User: What is the target, and where does the binder sit?

Reply: It is a bacterial two-component response regulator, possibly just one domain. The site is a largely hydrophobic stretch of strands and flanking helices, edged by polar residues.

User: Here are the sequences.

Target: MTPSLDGGAIAHARTVARVLVVENDPGDQELMRRGFLDMSIENELHIVNDGEEALDFLLRRGAFVDPATAPRPDLILLDLNMSRMGGREFLLQLKGHDDLIRIPTVVLTTSSREEDVSFAYECGANSYIQKPHKMDEFVALIRSLEHYWFELVILPPA

Starting 93-residue minibinder: SELEEELEYLKKEFKELRKEALKELKKLLKRIEELEEELEEVEESEEGDEEEIEEIEEEIEEVERRFYVKLIIYIVFLAIILYRINEIKEKLQ

The predicted pose of the binder on its target:
């Protein structure tokens, strides 16, 4: 028996994992769809192409007014390399909405610039993942998963 | 209690998923290493041609992309489980 209409706080362990992916590259989108389908954990994947669509999804505006097609996600995955309303502007907008800033956000980027990393964390991002390009970077990510995973990925908001 | 049982379930799920993630990502890393070795052998061969080199380079890029996407997906689900664990721990205080 489900005790709540708003997502069942008591039944969290077995609820569908809802993920909002903000990504404009169609190839990466397709790989995401395939990867999420392969997960044994039951999930609901929603993909939007930029920060403006992401905000419309989260605020249930424009094309996303129907709560059945735009449910609140458990986590936002944000690719900063977008050409329209960019990831930086989206993060700033999230910070302005008390309810939305509570949704954990994992940021992806090809940037190693300290300014981009600092900005993401200042805006409330929970994790920042730099895309690997060299073998030693792939190895470092596996090592992080082995040894530091519980501390690298997500910190709850204070 | 129900909360304590739920917490133990999530802890088990986290451990199982991390173990799976490491296994799958290490397989992809090994594949990348094998392809890089193959590329080196073709580049050192007098009979290797540019088309063969390009084909191997393209396969490396594809496996690297699959690694990156799969890593991200595992991180997403591990993060969701961790957040759910945290919520239950707060309720148990």
């Amino acid at each position: 028996m489900t005790p709540s209409l708003d997502g069942g706080a008591i039944a969290h362990a077995r609820t569908v994992a809802r993920v909002l992916v903000v990504e404009n590259d169609p190839g990466d989108q397709e790989l995401m769809r395939r990867g999420f389908l392969d997960m044994s954990i039951e999930n609901e994947l929603h993909i939007v192409n930029d920060g403006e669509e992401a905000l419309d999804f989260l605020l249930r505006r424009g094309a996303f007014v129907d709560p059945a097609t735009a449910p609140r996600p458990d986590l936002i995955l944000l690719d900063l390399n977008m050409s329209r309303m960019g990831g930086r502007e989206f993060l700033l907008q999230l910070k302005g909405h008390d309810d939305l800033i509570r949704i954990p956000t994992v940021v992806l980027t090809t940037s190693s610039r300290e300014e981009d990393v600092s900005f993401a964390y200042e805006c409330g991002a929970n994790s920042y993942i730099q895309k690997p390009h060299k073998m030693d970077e792939f190895v470092a990510l596996i090592r992080s998963l082995e040894h530091y995973w519980f501390e690298l990925v997500i910190l709850p908001p204070a | 209690s129900e909360l304590e049982e739920e917490l133990e379930y999530l802890k088990k799920e986290f451990k199982e998923l991390r173990k799976e993630a490491l296994k799958e990502l290490k397989k992809l890393l090994k594949r990348i290493e094998e392809l890089e070795e193959e590329l080196e052998e073709v580049e050192e061969s007098e009979e290797g041609d540019e088309e063969e080199i390009e084909e191997i380079e393209e396969e490396i890029e594809e496996v690297e992309r699959r690694f990156y996407v799969k890593l991200i997906i595992y991180i997403v689900f591990l993060a969701i489980i961790l957040y759910r664990i945290n919520e239950i721990k707060e309720k148990l205080q």

How are mutations judged?

Reply: Structures and outcomes alike are computed, not measured, and reflect how a prediction rates each interface. Each design is built on and compared with the incumbent, the best so far.

User: What do F67W, I73Q, Y74M and R84Q do?

Reply: The modelled interface deteriorates sharply. In the binder's second helix, Ile73 and Tyr74 originally cover target Met39, Phe67 meets target Phe138, and Arg84 pairs with target Asp74. The mutant cannot be placed reliably, so its contacts offer no explanation.

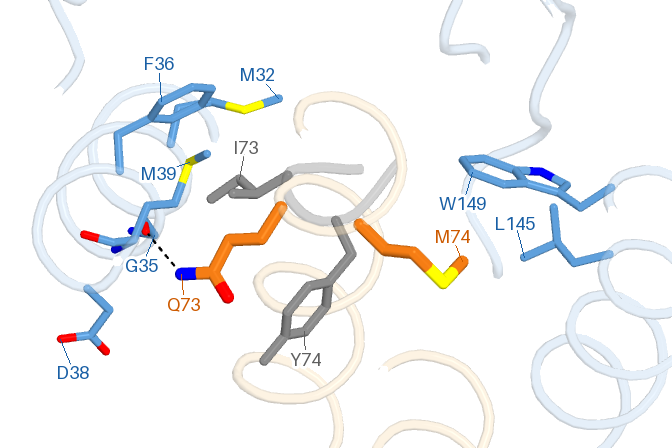
I73Q and Y74M near target Phe36 and Met39, with old side chains gray, new ones orange and target residues blue. Throughout, dashed lines are the polar contacts of just the one model drawn; only those that persist from model to model count as bonds in the text.

User: And I73F, V76A and L82M?

Reply: They are predicted to be strongly deleterious. Phe73 trades target Gly35 for Ile41, Ala76 keeps only target Leu75, and Met82 has no stable partner. The binder shifts, perhaps because a ring fits poorly at 73.

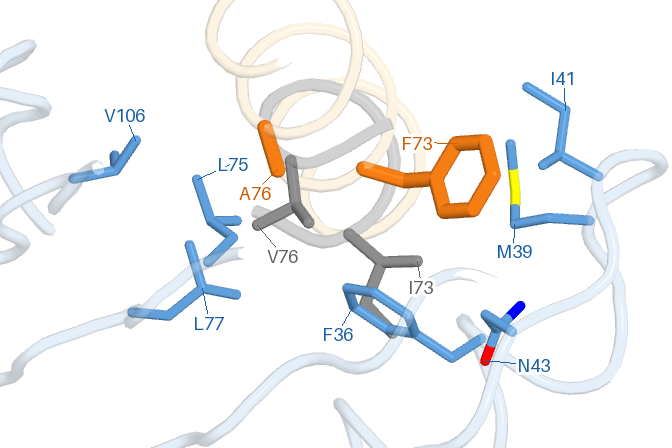
I73F and V76A beside target Phe36, Ile41 and Leu75.

User: What about L29F, Y68W and I88V?

Reply: The set is predicted to be neutral, so the incumbent stays. Trp68 extends beyond target Lys131 and Pro132 to Leu108, Ile129 and Gln130. Binder positions 25 and 29 lose target Ile142, possibly offsetting that gain. Position 88 stays outside the interface.

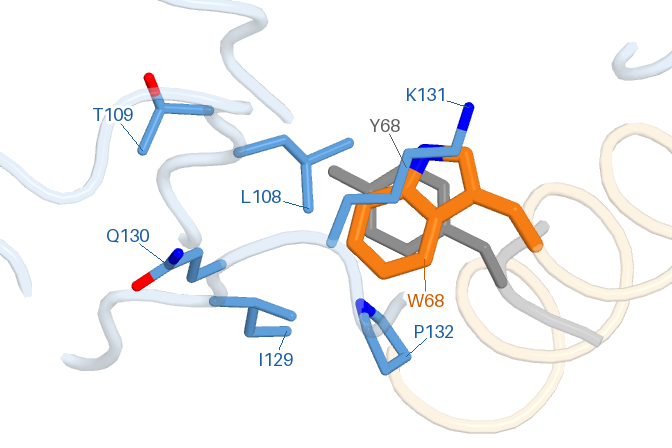
Y68W among target Leu108, Ile129 and Pro132.

User: How about Y68W, L71Y and V76A?

Reply: The modelled interface improves, and all three carry forward. Trp68 again spreads across the target's strands. Tyr71 keeps leucine's contact with target Leu141, hydrogen-bonds to its backbone and reaches Ile129, while Ala76 rests on target Leu77. The larger rings plausibly fill the site better, though no mutation is tested alone.

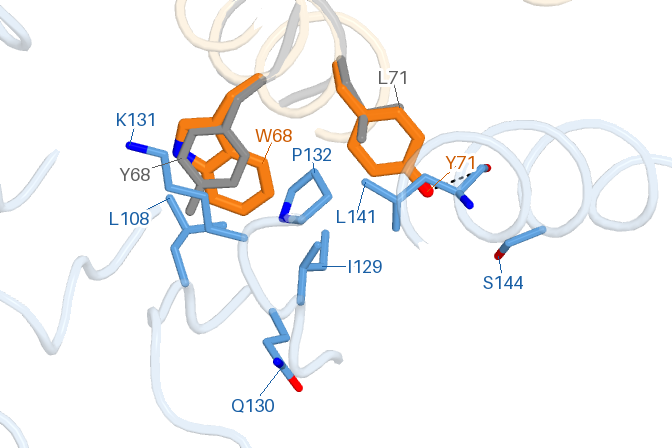
Y68W and L71Y with target Ile129, Pro132 and Leu141.

User: What follows from Y9M, W68M, F77Y and Y83Q?

Reply: The modelled interface deteriorates badly. Met68 lacks tryptophan's reach to target Leu108 and Ile129, Tyr77 loses target Asn43, and Met9 only grazes the target. Gln83 bonds to the target's Arg102 backbone, but the binder moves. Lost aromatic packing may contribute.

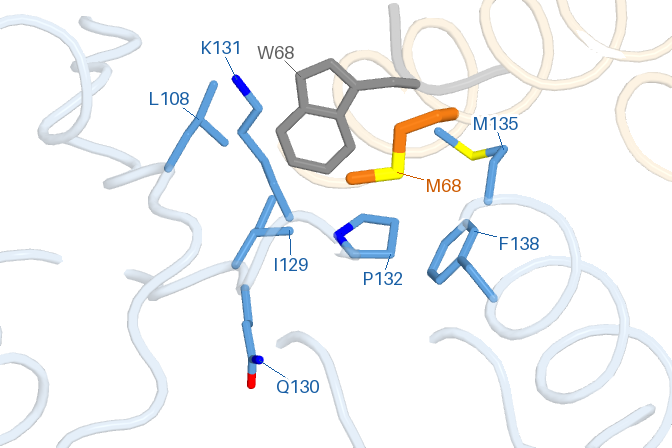
W68M near target Leu108, Pro132 and Phe138.

User: And A21V, I73K, F77M and L82M?

Reply: This design is predicted to be highly deleterious. Lys73 bonds to the target's Gly35 backbone but brings charge against Phe36 and Met39, probably a poor exchange for isoleucine. Met77 loses target Asn43, Met82 loses target Leu155, and position 21 remains marginal.

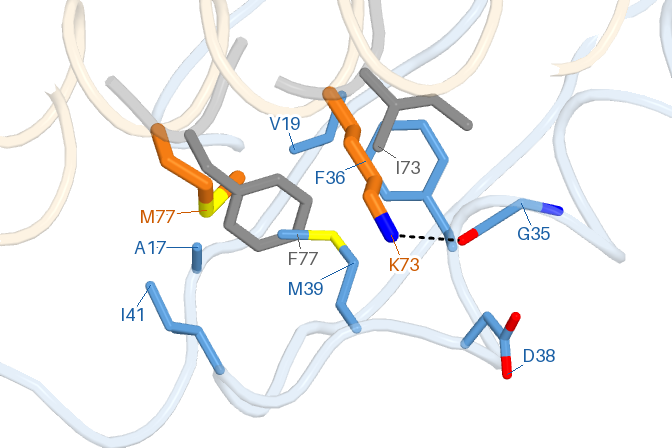
F77M and I73K beside target Gly35, Phe36 and Met39.

User: What of I73V, Y74F and A76E?

Reply: The modelled interface deteriorates steeply. Val73 and Phe74 retain the old partners. Glu76 puts a carboxylate among target Phe36, Leu75 and Leu77, so burying an unpaired charge is a likely cost.

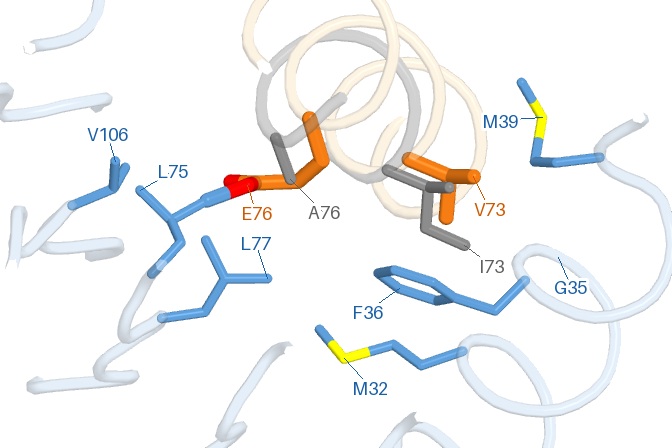
I73V and A76E with target Phe36, Leu75 and Leu77.

User: How do R18N, I32T and Y71W fare?

Reply: They are predicted to be deleterious. Trp71 gains target Phe138 and Ile142 but gives up the backbone bond to Leu141. Thr32 loses target Phe138, Asn18 moves from target Leu145 to Glu146, and the binder repositions, obscuring the cause.

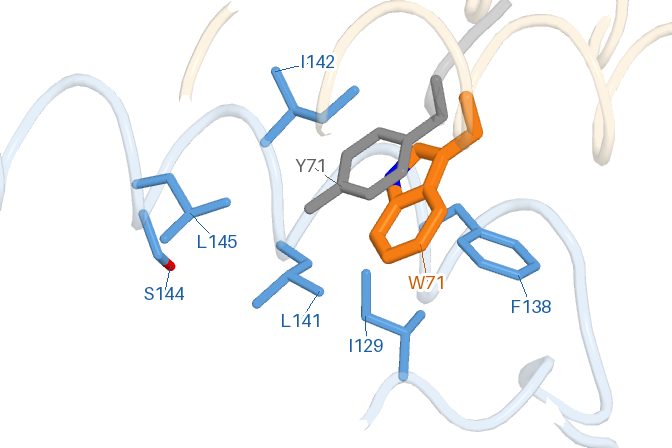
Y71W among target Phe138, Leu141 and Ile142.

User: And K15V, L29V, I80S and N86V?

Reply: The predicted effect is strongly deleterious. Small, polar Ser80 gives up isoleucine's packing against target Asp74 and Leu75, possibly leaving a gap. Val86 loses target Leu155, while Val29 keeps its partners and position 15 still has none.

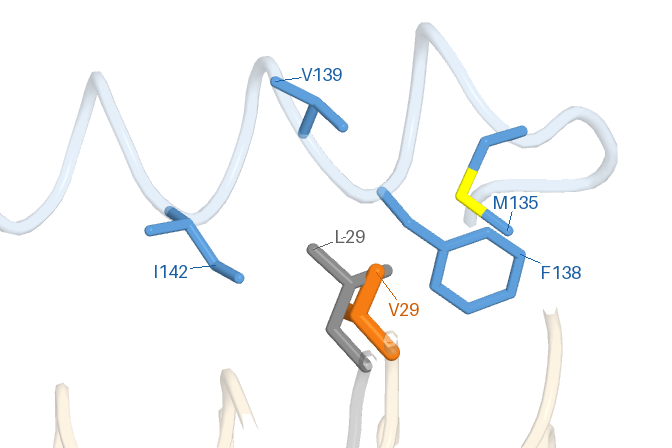
L29V beside target Met135 and Ile142.

User: What about L17H, R18L, L22Y and E64M?

Reply: The modelled interface deteriorates. Leu18 adds target Trp149, Tyr22 swaps target Leu145 for Ile142, and His17 and Met64 keep the old partners. Binder Glu6 lets go of the target's His12 region, but the contacts give no clear cause.

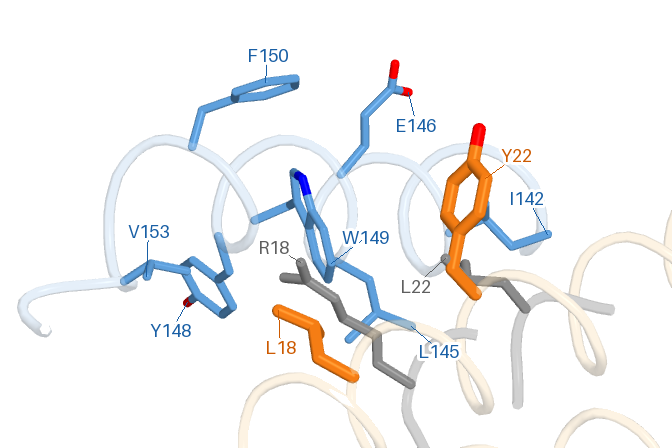
R18L and L22Y near target Leu145, Glu146 and Trp149.

User: And E5S, E6N, L17Y and L22A?

Reply: Together they are predicted to be deleterious. Asn6 loses the backbone bond to target Ala13, and Ala22 leaves target Leu145 and Glu146 for Trp149. Ser5 stays free and Tyr17 keeps target Ile41. The binder shifts and its Lys26 loses a salt bridge to target Glu146, suggesting that shorter side chains unseat the first helix.

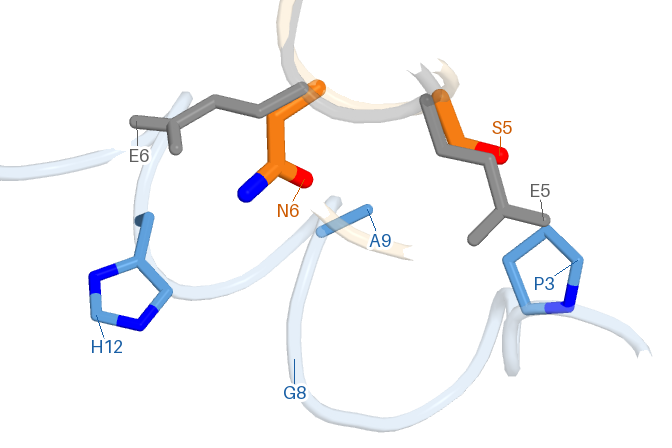
E6N and E5S near target Ala9 and His12, with the old binder overlaid on the new pose.

User: What do E33M, E64Q, R65A and A79E do?

Reply: They are predicted to be beneficial, making this design the incumbent. Where alanine only brushes target Leu75, Glu79 lies against it and hydrogen-bonds to target Ser127 and Tyr148, whose hydroxyls suit a carboxylate. That may outweigh losing Arg65's salt bridges to target Asp25 and Asp28, though the credit cannot be separated. Met33 and Gln64 keep target Met135 and Phe138, respectively.

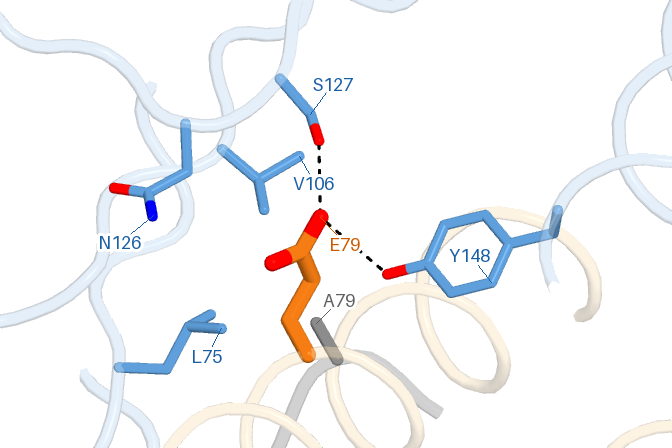
A79E with target Leu75, Ser127 and Tyr148.

User: How about Y9F, L29F, I72W and I75V?

Reply: The modelled interface deteriorates greatly. Phe9 loses tyrosine's backbone bond to target His12, and Val75 loses target Tyr148. Phe29 and Trp72 both touch more of the target, but tryptophan may crowd the space by target Met32 and Leu108.

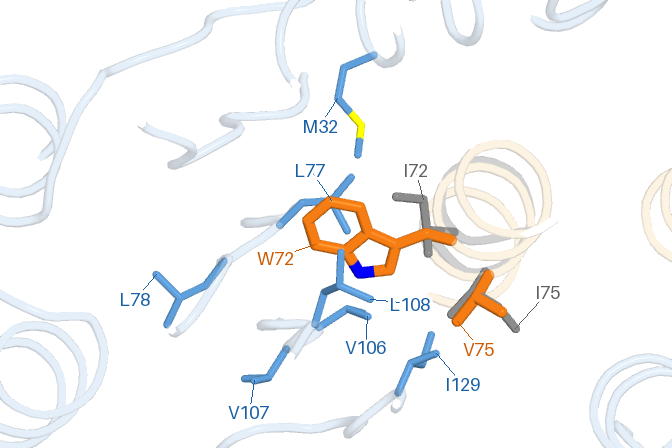
I72W and I75V among target Met32, Val106 and Leu108.

User: And Y9F, E13Q and F14E?

Reply: These are predicted to be deleterious. Glu14 abandons phenylalanine's packing with target Tyr148 and Trp149, and Phe9 trades target His12 for Arg14. Gln13 gains target Ile41, apparently too little to compensate.

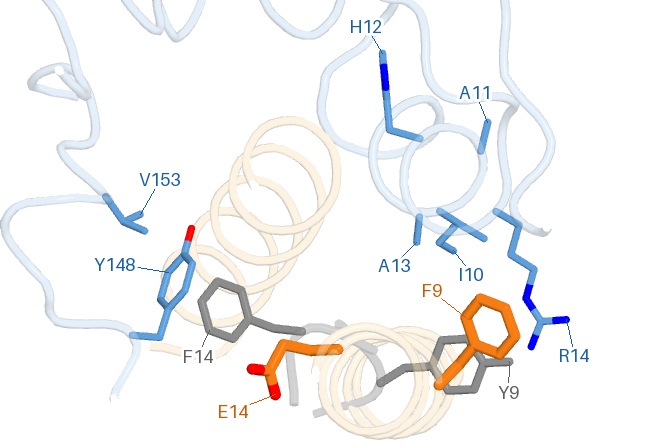
Y9F and F14E near target His12, Arg14 and Tyr148.

User: What of I32A, A65P, I72K and I80V?

Reply: The modelled interface deteriorates severely. Lys72 forms salt bridges with target Glu23 and Asp79, yet brings charge beside hydrophobic Met32 and Leu108. Ala32 loses target Phe138, Val80 keeps its partners, and the binder shifts. Pro65 may also strain its helix.

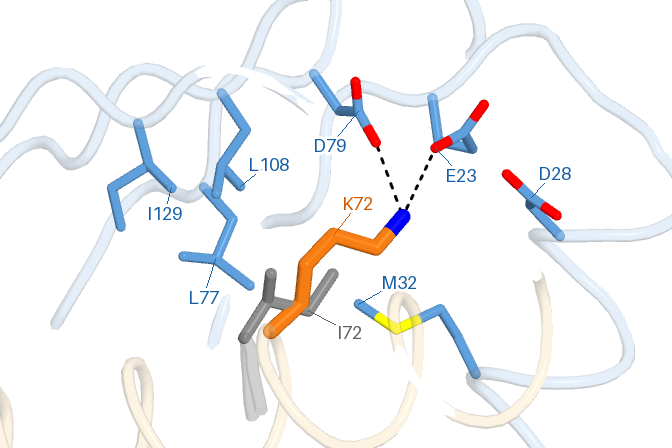
I72K with target Glu23, Met32, Asp79 and Leu108.

User: And E16D, F67Y and Y71F?

Reply: The combination is predicted to be deleterious. Tyr67 adds a bond to the target's Phe138 backbone, Phe71 retains target Ile129 and Leu141, and position 16 stays free. These contacts do not explain the decline.

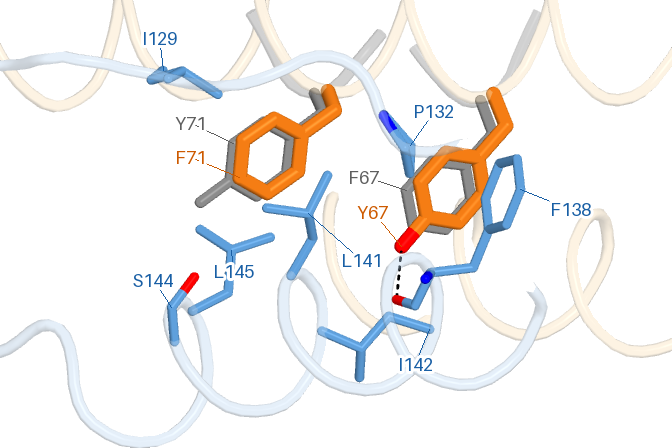
F67Y and Y71F beside target Ile129, Phe138 and Leu141.

User: What about F14Q, K15Q and Y83R?

Reply: The modelled interface deteriorates. Both glutamines lose target Trp149, and Gln14 also loses target Tyr148. Arg83 keeps target Pro104 and bonds to the backbone of target Arg102, so uncovering the aromatic patch seems the likelier cost.

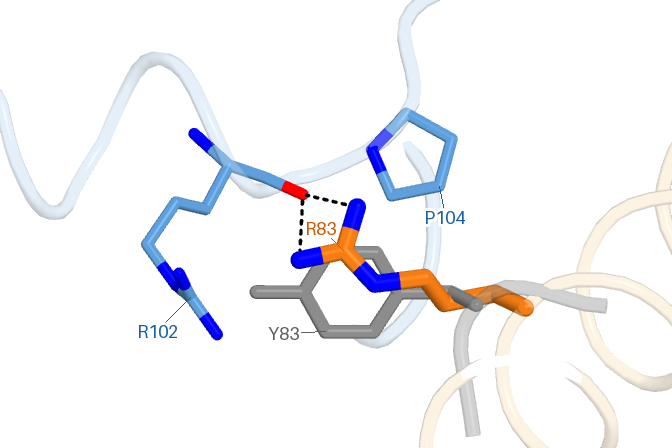
Y83R beside target Arg102 and Pro104.

User: Which design is best overall?

Reply: The one carrying E33M, E64Q, R65A, Y68W, L71Y, V76A and A79E. Its modelled interface improves greatly on the start and is predicted with confidence.

Its sequence: SELEEELEYLKKEFKELRKEALKELKKLLKRIMELEEELEEVEESEEGDEEEIEEIEEEIEEVQARFWVKYIIYIAFLEIILYRINEIKEKLQ

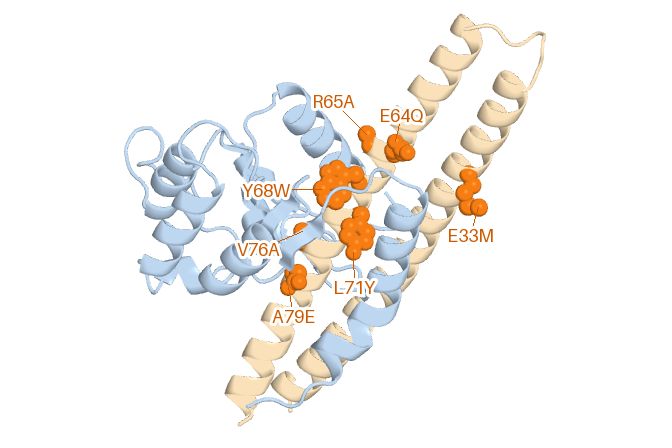
The final complex, with the target pale blue, the binder pale orange and mutated side chains as orange spheres.

User: What does this target want from a binder?

Reply: The predictions favor a mostly hydrophobic face on the second helix, though grouped mutations make each preference an inference. Broad rings suit binder positions 68 and 71, with tryptophan and tyrosine over target Ile129. Isoleucine suits 72, 73, 75 and 80, phenylalanine suits 67 and 77, and 76 can be small and nonpolar. Glutamate at 79 finds hydroxyl partners in target Ser127 and Tyr148, while binder Lys26 and Arg84 pair with target Glu146 and Asp74.

On the first helix, they favor Tyr9 by target His12, Phe14 against target Tyr148 and Trp149, and aliphatic side chains at 22, 25, 29 and 32 along the target helix bearing Ile142. They disfavor designs with charge at 72, 73 or 76, bulky rings at 72 or 73, polar replacements at 14 or 80, or proline within the second helix.